# Binding a mixed polar and hydrophobic site on a DmmA-like protein

A surface that mixes charged and hydrophobic side chains poses a double problem: a binder must cover the nonpolar groups while giving partners to any charges it takes out of water. This site, on a dimethylamine monooxygenase subunit DmmA-like C-terminal domain-containing protein from Bacillaceae, sets helical glutamates, arginines and leucines beside phenylalanines on a strand.

Target sequence: MNNLIVDQASFIDGKRKYLICANHRGRELIQPILEKLLEKNYSFDFVFIGFDSTPEQIQTNIKTWLQNQKMGSYLYIALSKEELKNLRPMIEDVGFFEDEVQYVGYGELNSKVFCCRCHSITEVKNLEFGREIKCQNCHLLLSVSDHYSAHYDAYLGNVAIL

Starting antibody Fv: VH: EVQLVQSGAEVKKPGASVKVSCKASGYNITKLPTHWVRQAPGQGLEWIGGIDVEEDETFYRRKFQGRVTMTADTSTSTVYMELSSLRSEDTAVYYCARYIVFSHALAYWGQGTLVTVSS VL: DVQVTQSPSSLSASVGDRVTITCRSSESPPDPNAVDQLSWYLHKPGKAPQLLIYEASLRVSGVPDRFSGSGSGTDFTLTISSLQPEDFATYYCQQYLKNRGTFGQGTKVEIK

Backbone model:
């Protein structure tokens, strides 16, 4: 998840249709993309996530919007990293995979890492896979895999190979 | 790249009119309004008005109502501002500017046109 | 008519200082959830104004992060966290409301 969320959007040319979704702060991150689309005279849809939107409204509205899209659409979605983490399963479920979407995030992403030795959970800000962290309980040096365990609500931390 | 290129400096007598041009490149002028702002010597920025070409609407600050006309020529991608019944206090640098996409903030500015009104 | 007032009208500061400029409008959007159309500009003699902040708090791409905007409704603030030599200029806020883009009178930031 963390490796898919970028701090700055990159313009991907050659798509049939562009879809832009952002809240107010997310606008800052994708504003250069909006200007590029205007410069190229490319059409796009824009969905704004307002200040008063609840997480349930956000998920429902984006799902309905994306379900009505045809093949060849490219999505830019710019929200907090936590919001993007929570939305990604639904976005993939409606058919937008890694080559069809760009997740552009602000803020911090708190992740949980399961220790293979003591089974405790360590919280890590802005986790990157392959990064080494120290278990907060037993102090084992862990290498964080991209394997997420729904049972532990955490990524698996394996013994780091130095 | 978005660019706004304005016509050159002008010297006018009181009572005359001036028409300043603003040629846009890098976008379609029907997609975003063009606004005009001036700065008289020793003064702050003063909004004059704007034109929305797509909606065929103009919006003028009350102070300029009746003396200013904004028009566009989409075939040349050019917006014009004409100010009539010029007075010495109309001496200023006149700027055209364009909004950032989906906001009312002026992100792109022309280089400015000095209009001098003197007898 | 909307009135937009900046404070202070001028200030003297040194490189490295924290600078705060306020902008107060006589009117606010009627919907408290509406995005505030409040922008901040830097202006130097002989150059066109430069947009720094839009929608009260959003920074234009390429503007240094020492510039930040805050506030809502009728009261807004531009903060420069550590003034640099290139930041000595006149700063303007502008509110867009009811089809009118009203500038504040400006704040001149001068070297002490």
């Amino acid at each position: 998840m963390n490796n898919l969320i970028v701090d700055q959007a990159s313009f991907i040319d050659g798509k049939r249709k562009y879809l832009i979704c952002a809240n107010h702060r997310g606008r800052e991150l994708i504003q250069p993309i909006l200007e590029k689309l205007l410069e190229k005279n490319y059409s796009f849809d824009f969905v704004f996530i307002g200040f008063d939107s609840t997480p349930e409204q956000i998920q429902t509205n984006i799902k309905t919007w994306l379900q009505n899209q045809k093949m060849g659409s490219y999505l830019y979605i710019a929200l907090s990293k936590e919001e993007l983490k929570n939305l990604r399963p639904m976005i993939e479920d409606v058919g937008f995979f890694e080559d069809e979407v760009q997740y552009v995030g602000y803020g911090e992403l708190n992740s949980k890492v399961f220790c293979c030795r003591c089974h405790s959970i360590t919280e890590v800000k802005n986790l990157e896979f392959g990064r080494e962290i120290k278990c907060q309980n037993c102090h084992l040096l862990l290498s964080v895999s991209d394997h997420y365990s729904a049972h532990y609500d955490a990524y698996l931390g394996n013994v780091a190979i130095l | 790249e978005v660019q706004l290129v304005q016509s050159g400096a002008e010297v006018k007598k009181p009572g005359a009119s001036v028409k300043v041009s603003c040629k846009a490149s890098g976008y379609n002028i029907t997609k975003l309004p063009t606004h005009w702002v001036r700065q008289a010597p020793g003064q702050g920025l003063e909004w004059i008005g704007g034109i929305d070409v797509e909606e065929d609407e103009t919006f003028y600050r009350r102070k300029f109502q009746g003396r200013v006309t904004m028009t566009a020529d989409t075939s040349t991608s050019t917006v014009y501002m004409e100010l009539s019944s010029l007075r010495s206090e109309d001496t200023a640098v006149y700027y055209c500017a364009r909004y950032i996409v989906f906001s009312h903030a002026l992100a792109y500015w022309g280089q400015g046109t000095l209009v001098t009104v003197s007898s | 008519d909307v009135q937009v007032t900046q404070s202070p009208s001028s200030l003297s500061a040194s490189v490295g200082d924290r600078v705060t400029i306020t902008c107060r409008s006589s009117e606010s959007p009627p919907d408290p959830n509406a995005v505030d159309q409040l922008s901040w500009y830097l202006h130097k003699p002989g150059k066109a104004p430069q947009l720094l902040i839009y929608e009260a708090s959003l920074r234009v791409s390429g503007v240094p992060d020492r510039f930040s905007g805050s506030g809502s409704g009728t009261d807004f603030t531009l903060t420069i966290s550590s003034l640099q030599p290139e930041d000595f200029a006149t700063y303007y806020c502008q509110q867009y409301l009811k089809n009118r883009g009203t500038f504040g009178q400006g704040t001149k930031v001068e070297i002490k």

All structures and binding effects here are model predictions, not experimental findings. Numbering runs sequentially along each chain, and binder residues are marked VH or VL. Each trial modifies the template, meaning the best design so far.

## The VL loops and the target's helical face

In trial 1, the binder with VL valine 35 to tryptophan, tyrosine 54 to threonine and leucine 58 to glutamine is predicted to be a far weaker hit than the template. In the template, VL Val35 rests against target His24, Phe48 and Phe51, VL Tyr54 against target Gln31, and VL Leu58 against target His24 and Glu28. Tryptophan may crowd its neighbours while the other substitutions sacrifice packing, but the variant has no reliable pose to confirm this.

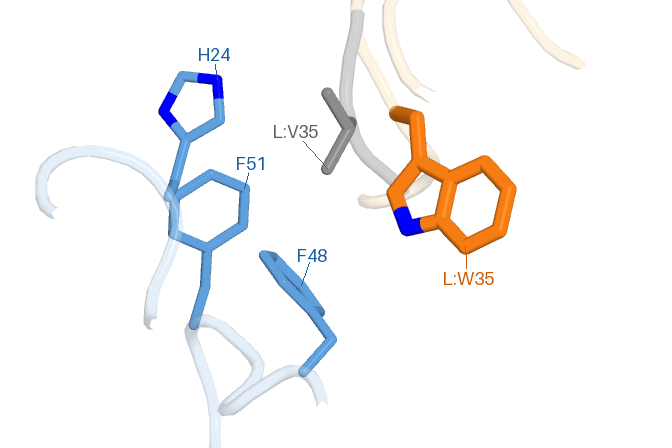
VL valine 35 to tryptophan is overlaid on the template's pose, with the old side chain gray, the new one orange and target His24, Phe48 and Phe51 blue. Each close-up shows one of several predicted models, with close polar atoms joined by dashes; the discussion ignores those that don't recur across predictions.

For trial 2, VH isoleucine 100 to serine with VL leucine 58 to glutamine, computed binding is greatly weakened. VH Ile100 normally lies against target Gln31. The new contacts are uncertain, but both substitutions put polar groups where hydrocarbon meets the helical face, which plausibly loosens the fit.

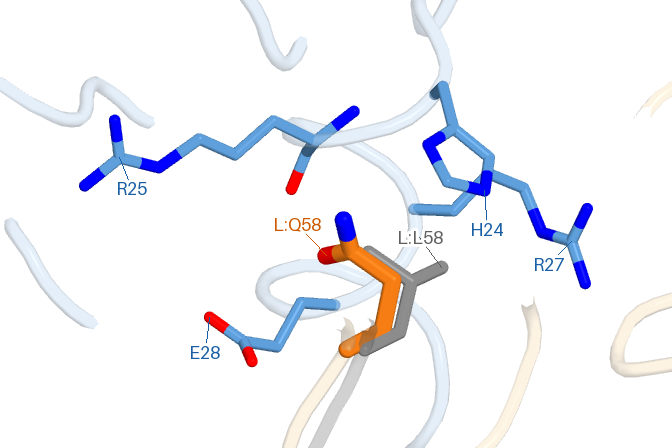
VL leucine 58 to glutamine is overlaid on the template's pose beside target His24, Arg25, Arg27 and Glu28.

## The VH loops and the edges of the site

In trial 3, VH tyrosine 27 to phenylalanine, VH leucine 32 to tyrosine and VL serine 57 to glycine seem to diminish predicted affinity sharply. Both original VH residues touch target Leu38, while VL Ser57 grazes target His24 and Glu28. The variant cannot be placed confidently, though a ring at VH 32 may be too bulky.

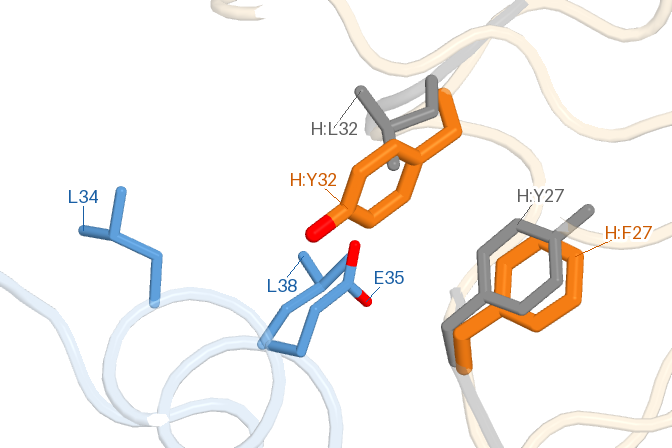
VH leucine 32 to tyrosine and tyrosine 27 to phenylalanine are overlaid on the template's pose near target Leu34, Glu35 and Leu38.

Trial 4, with VH isoleucine 100 to arginine, VH valine 101 to isoleucine and VL valine 35 to isoleucine, gives a much weaker predicted hit. VH Val101 is central, making backbone hydrogen bonds with target Arg27, Gln31 and Glu35 and nestling against target Leu34, Glu35 and Leu38. Extra bulk here, or a long cation next door, could disturb that network, although no trustworthy pose emerges.

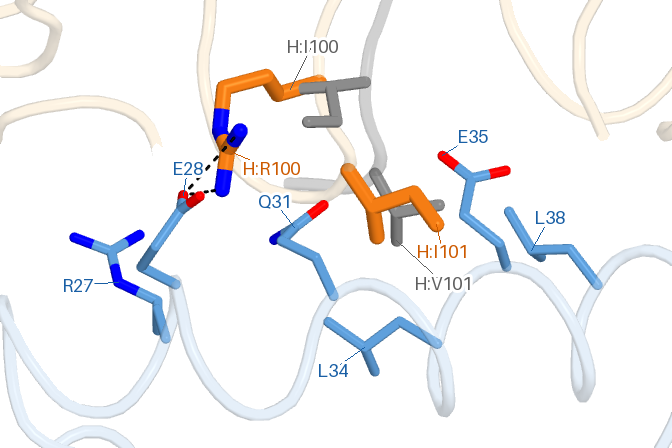
VH valine 101 to isoleucine and isoleucine 100 to arginine appear with target Arg27, Glu28, Gln31, Leu34, Glu35 and Leu38.

For trial 5, VH tyrosine 99 to arginine with VL asparagine 33 to phenylalanine and leucine 58 to threonine, modelled binding is severely weakened. In the template, VH Tyr99 brushes target Glu35 and VL Asn33 meets target Asp52. The new arrangement is unresolved; phenylalanine may suit that acid poorly, and threonine may lack leucine's reach.

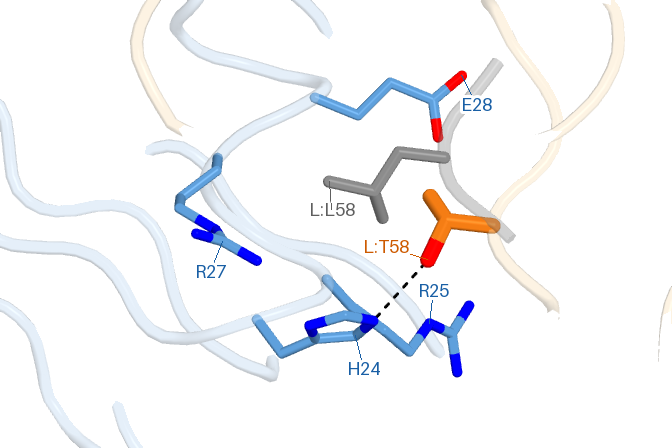
VL leucine 58 to threonine appears with target His24, Arg25, Arg27 and Glu28.

In trial 6, VH tyrosine 108 to methionine with VL serine 57 to arginine and leucine 58 to isoleucine seems to cut predicted affinity steeply. VH Tyr108 lies against target Glu35, and flexible methionine may replace its ring poorly. Isoleucine also branches closer to the backbone than leucine, but without a dependable pose the cause stays open.

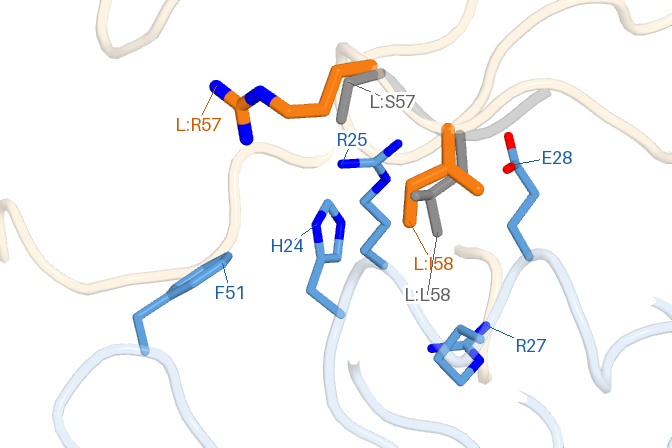
VL leucine 58 to isoleucine and serine 57 to arginine are overlaid on the template's pose near target His24, Arg25, Arg27, Glu28 and Phe51.

In trial 7, the binder with VH arginine 98 to leucine, VL asparagine 33 to isoleucine and VL serine 57 to alanine is expected to be a far weaker hit. Its placement is uncertain, but leucine cannot reproduce the salt bridge from VH Arg98 to target Glu35. Losing a polar neighbour for target Asp52 may add to the cost.

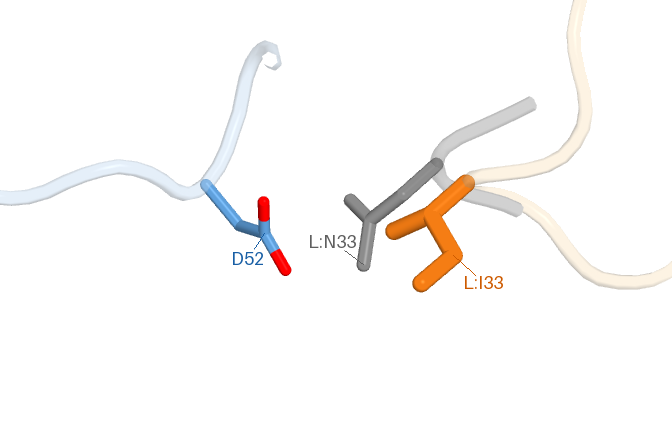
VL asparagine 33 to isoleucine is overlaid on the template's pose beside target Asp52.

## CDR-H3 and its surroundings

For trial 8, VH tyrosine 99 to leucine and phenylalanine 102 to tyrosine, computed binding is improved, and both enter the template. VH Tyr102 keeps the ring's contacts with target Leu34, Phe44 and Phe46 and adds a backbone hydrogen bond with target Arg27. VH Leu99 gives up a glancing contact with target Glu35. Either substitution could account for the gain.

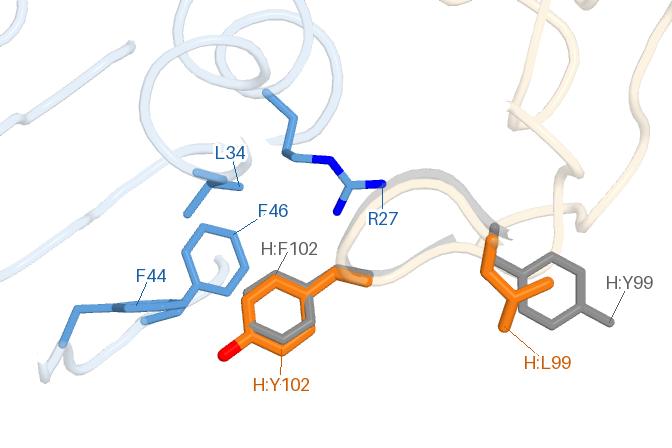
VH phenylalanine 102 to tyrosine and tyrosine 99 to leucine appear with target Arg27, Leu34, Phe44 and Phe46.

In trial 9, VH tyrosine 102 to phenylalanine with VL valine 35 to isoleucine and arginine 100 to glutamine seems to enhance predicted affinity, and all three carry forward. The restored VH Phe102 keeps its packing without the hydrogen bond, so that bond appears dispensable. VL Ile35 meets the same target residues as valine, perhaps filling the space better, while VL 100 makes no lasting contact in either form. Elsewhere, VL Tyr54 gains a hydrogen bond to target Gln31, and VL Asn33 leaves target Asp52.

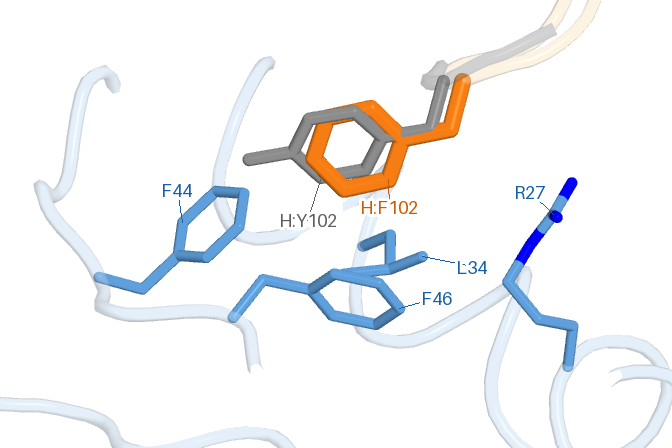
VH tyrosine 102 to phenylalanine appears with target Arg27, Leu34, Phe44 and Phe46.

Trial 10, with VH isoleucine 100 to arginine, VL leucine 58 to phenylalanine and VL glycine 101 to serine, gives a far weaker predicted hit, so the template stands. VL Gly101 has no stable target contact, but the other two substitutions enlarge side chains facing the helix. Crowding is plausible, though no convincing pose supports it.

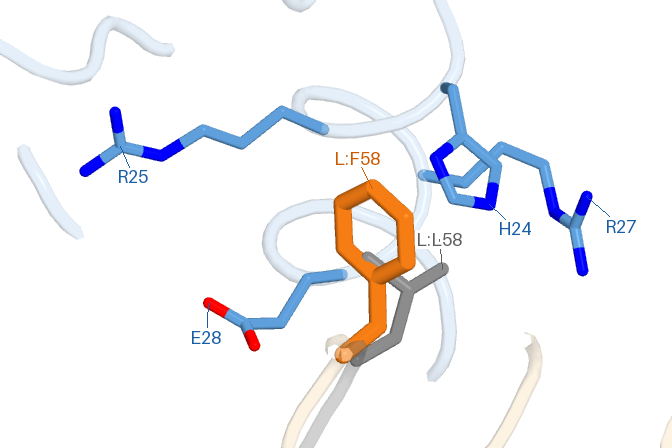
VL leucine 58 to phenylalanine is overlaid on the template's pose beside target His24, Arg25, Arg27 and Glu28.

For trial 11, VH alanine 107 to glycine with VL glutamine 37 to glutamate, modelled binding is improved, and both join the template. Neither position steadily touches the target before or after. VH Val101 regains packing against target Leu38, while target Gln31 loses its packing with VH Ile100 and its hydrogen bond with VL Tyr54. A backbone hydrogen bond between VH Glu1 and target Glu39 also disappears. These contacts do not readily explain the gain, which may reflect how the loops settle.

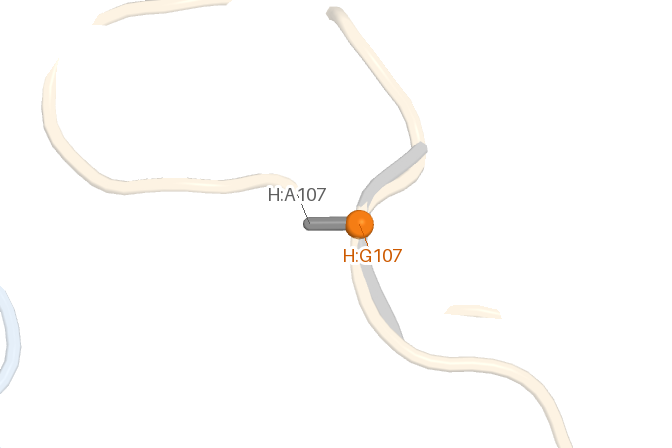
VH alanine 107 to glycine is shown with no target residue close enough to draw.

In trial 12, VH leucine 32 to valine, VH phenylalanine 102 to valine and VL alanine 34 to histidine seem to diminish predicted affinity greatly. The shorter side chains probably withdraw from target Leu38 and from the patch of target Leu34, Phe44 and Phe46. Histidine adds bulk where VL Ala34 skims target Phe51. The resulting complex is too uncertain to separate these effects.

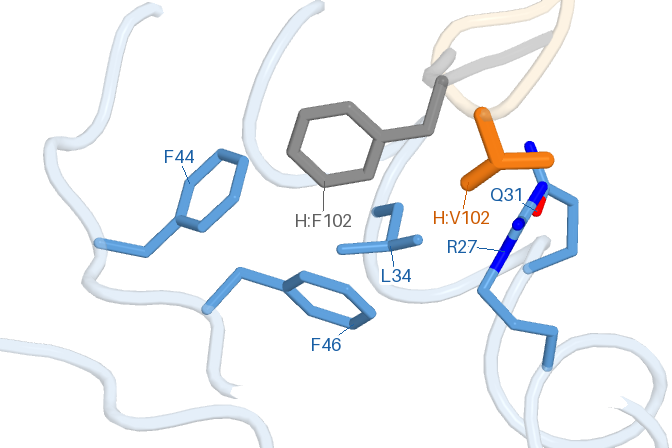
VH phenylalanine 102 to valine is overlaid on the template's pose near target Arg27, Gln31, Leu34, Phe44 and Phe46.

## CDR-L2 and the polar helical contacts

In trial 13, the binder with VL tyrosine 54 to phenylalanine and serine 57 to glycine is predicted to be a comparable hit, and the template stays. VL Phe54 still lies against target Gln31, and VL Gly57 grazes target Glu28 but no longer target His24. Neither lost hydroxyl appears important in this template.

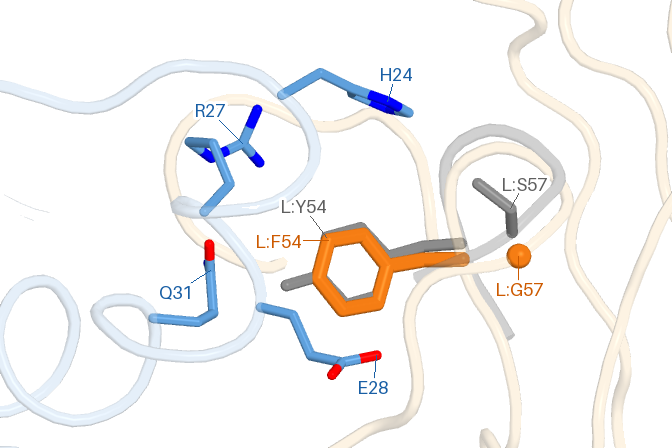
VL tyrosine 54 to phenylalanine and serine 57 to glycine appear with target His24, Arg27, Glu28 and Gln31.

For trial 14, VL glutamate 55 to asparagine and leucine 58 to tyrosine, computed binding is greatly weakened. VL Glu55 touches and hydrogen-bonds to target His24 and forms a salt bridge with target Arg27. Neutral asparagine cannot keep that bridge, and tyrosine may overfill leucine's place, although the variant's geometry is unresolved.

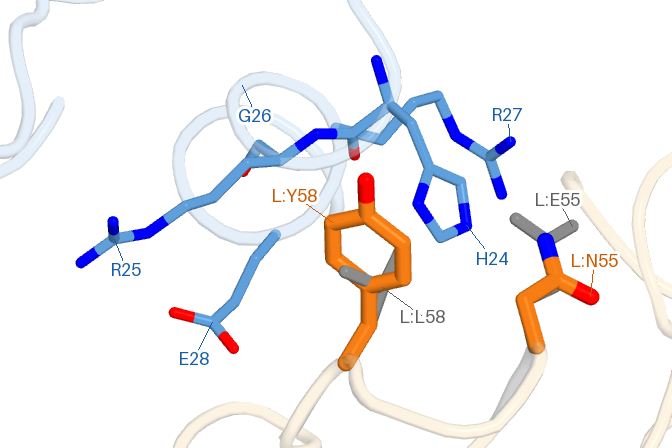
VL leucine 58 to tyrosine and glutamate 55 to asparagine are overlaid on the template's pose near target His24, Arg25, Gly26, Arg27 and Glu28.

In trial 15, VH isoleucine 100 to arginine with VL leucine 58 to phenylalanine and glutamine 100 to arginine seems to lower predicted affinity sharply, leaving no reliable pose. VH Ile100 now only brushes target Gln31 and Glu35, and VL Gln100 makes no lasting contact. The first two substitutions also occur in trial 10, which casts suspicion on that pair without separating them.

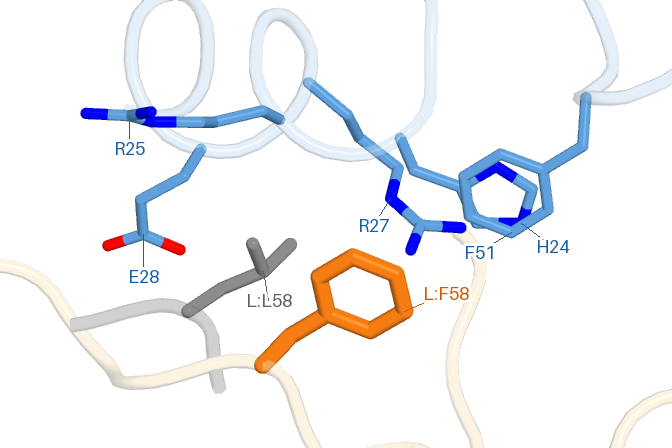
VL leucine 58 to phenylalanine appears with target His24, Arg25, Arg27, Glu28 and Phe51.

## The whole interface

The best design is the template from trial 11, with a confidently modelled interface and far better predicted binding than the start. It carries VH Leu99 and Gly107 with VL Ile35, Glu37 and Gln100. Of these, only VL Ile35 steadily touches the target.

Final sequence: VH: EVQLVQSGAEVKKPGASVKVSCKASGYNITKLPTHWVRQAPGQGLEWIGGIDVEEDETFYRRKFQGRVTMTADTSTSTVYMELSSLRSEDTAVYYCARLIVFSHALGYWGQGTLVTVSS VL: DVQVTQSPSSLSASVGDRVTITCRSSESPPDPNAIDELSWYLHKPGKAPQLLIYEASLRVSGVPDRFSGSGSGTDFTLTISSLQPEDFATYYCQQYLKNQGTFGQGTKVEIK

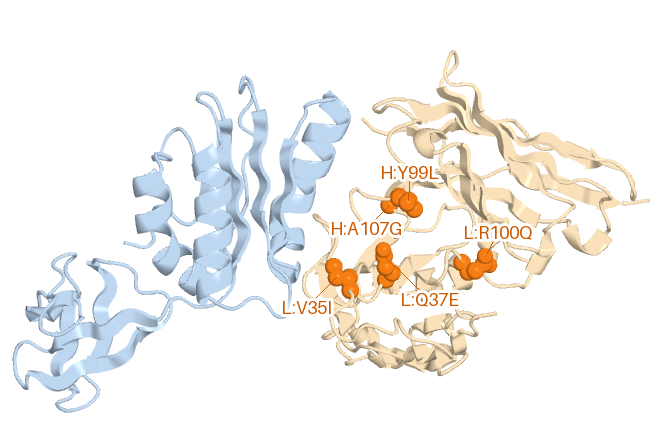
The final complex shows the target in pale blue and the binder in pale orange, with side chains that differ from the start as orange spheres.

The predictions favor hydrophobic cover flanked by paired charges. The cover comes from an aromatic ring at VH 102 against target Leu34, Phe44 and Phe46, compact VH Val101 on the helix, VH Tyr27 and Leu32 around target Leu38, and a branched aliphatic residue at VL 35. VH Arg98 pairs with target Glu35, supported by a hydrogen bond from VH Tyr108, and VL Glu55 pairs with target Arg27. Either tyrosine or phenylalanine appears to serve at VL 54.

The predictions also favor keeping VL Leu58 and VH Ile100, since every variant replacing either fares far worse, though always alongside other substitutions. With the same caution, they argue against removing the salt bridges, shrinking the hydrophobic anchors or adding bulky side chains against the helix.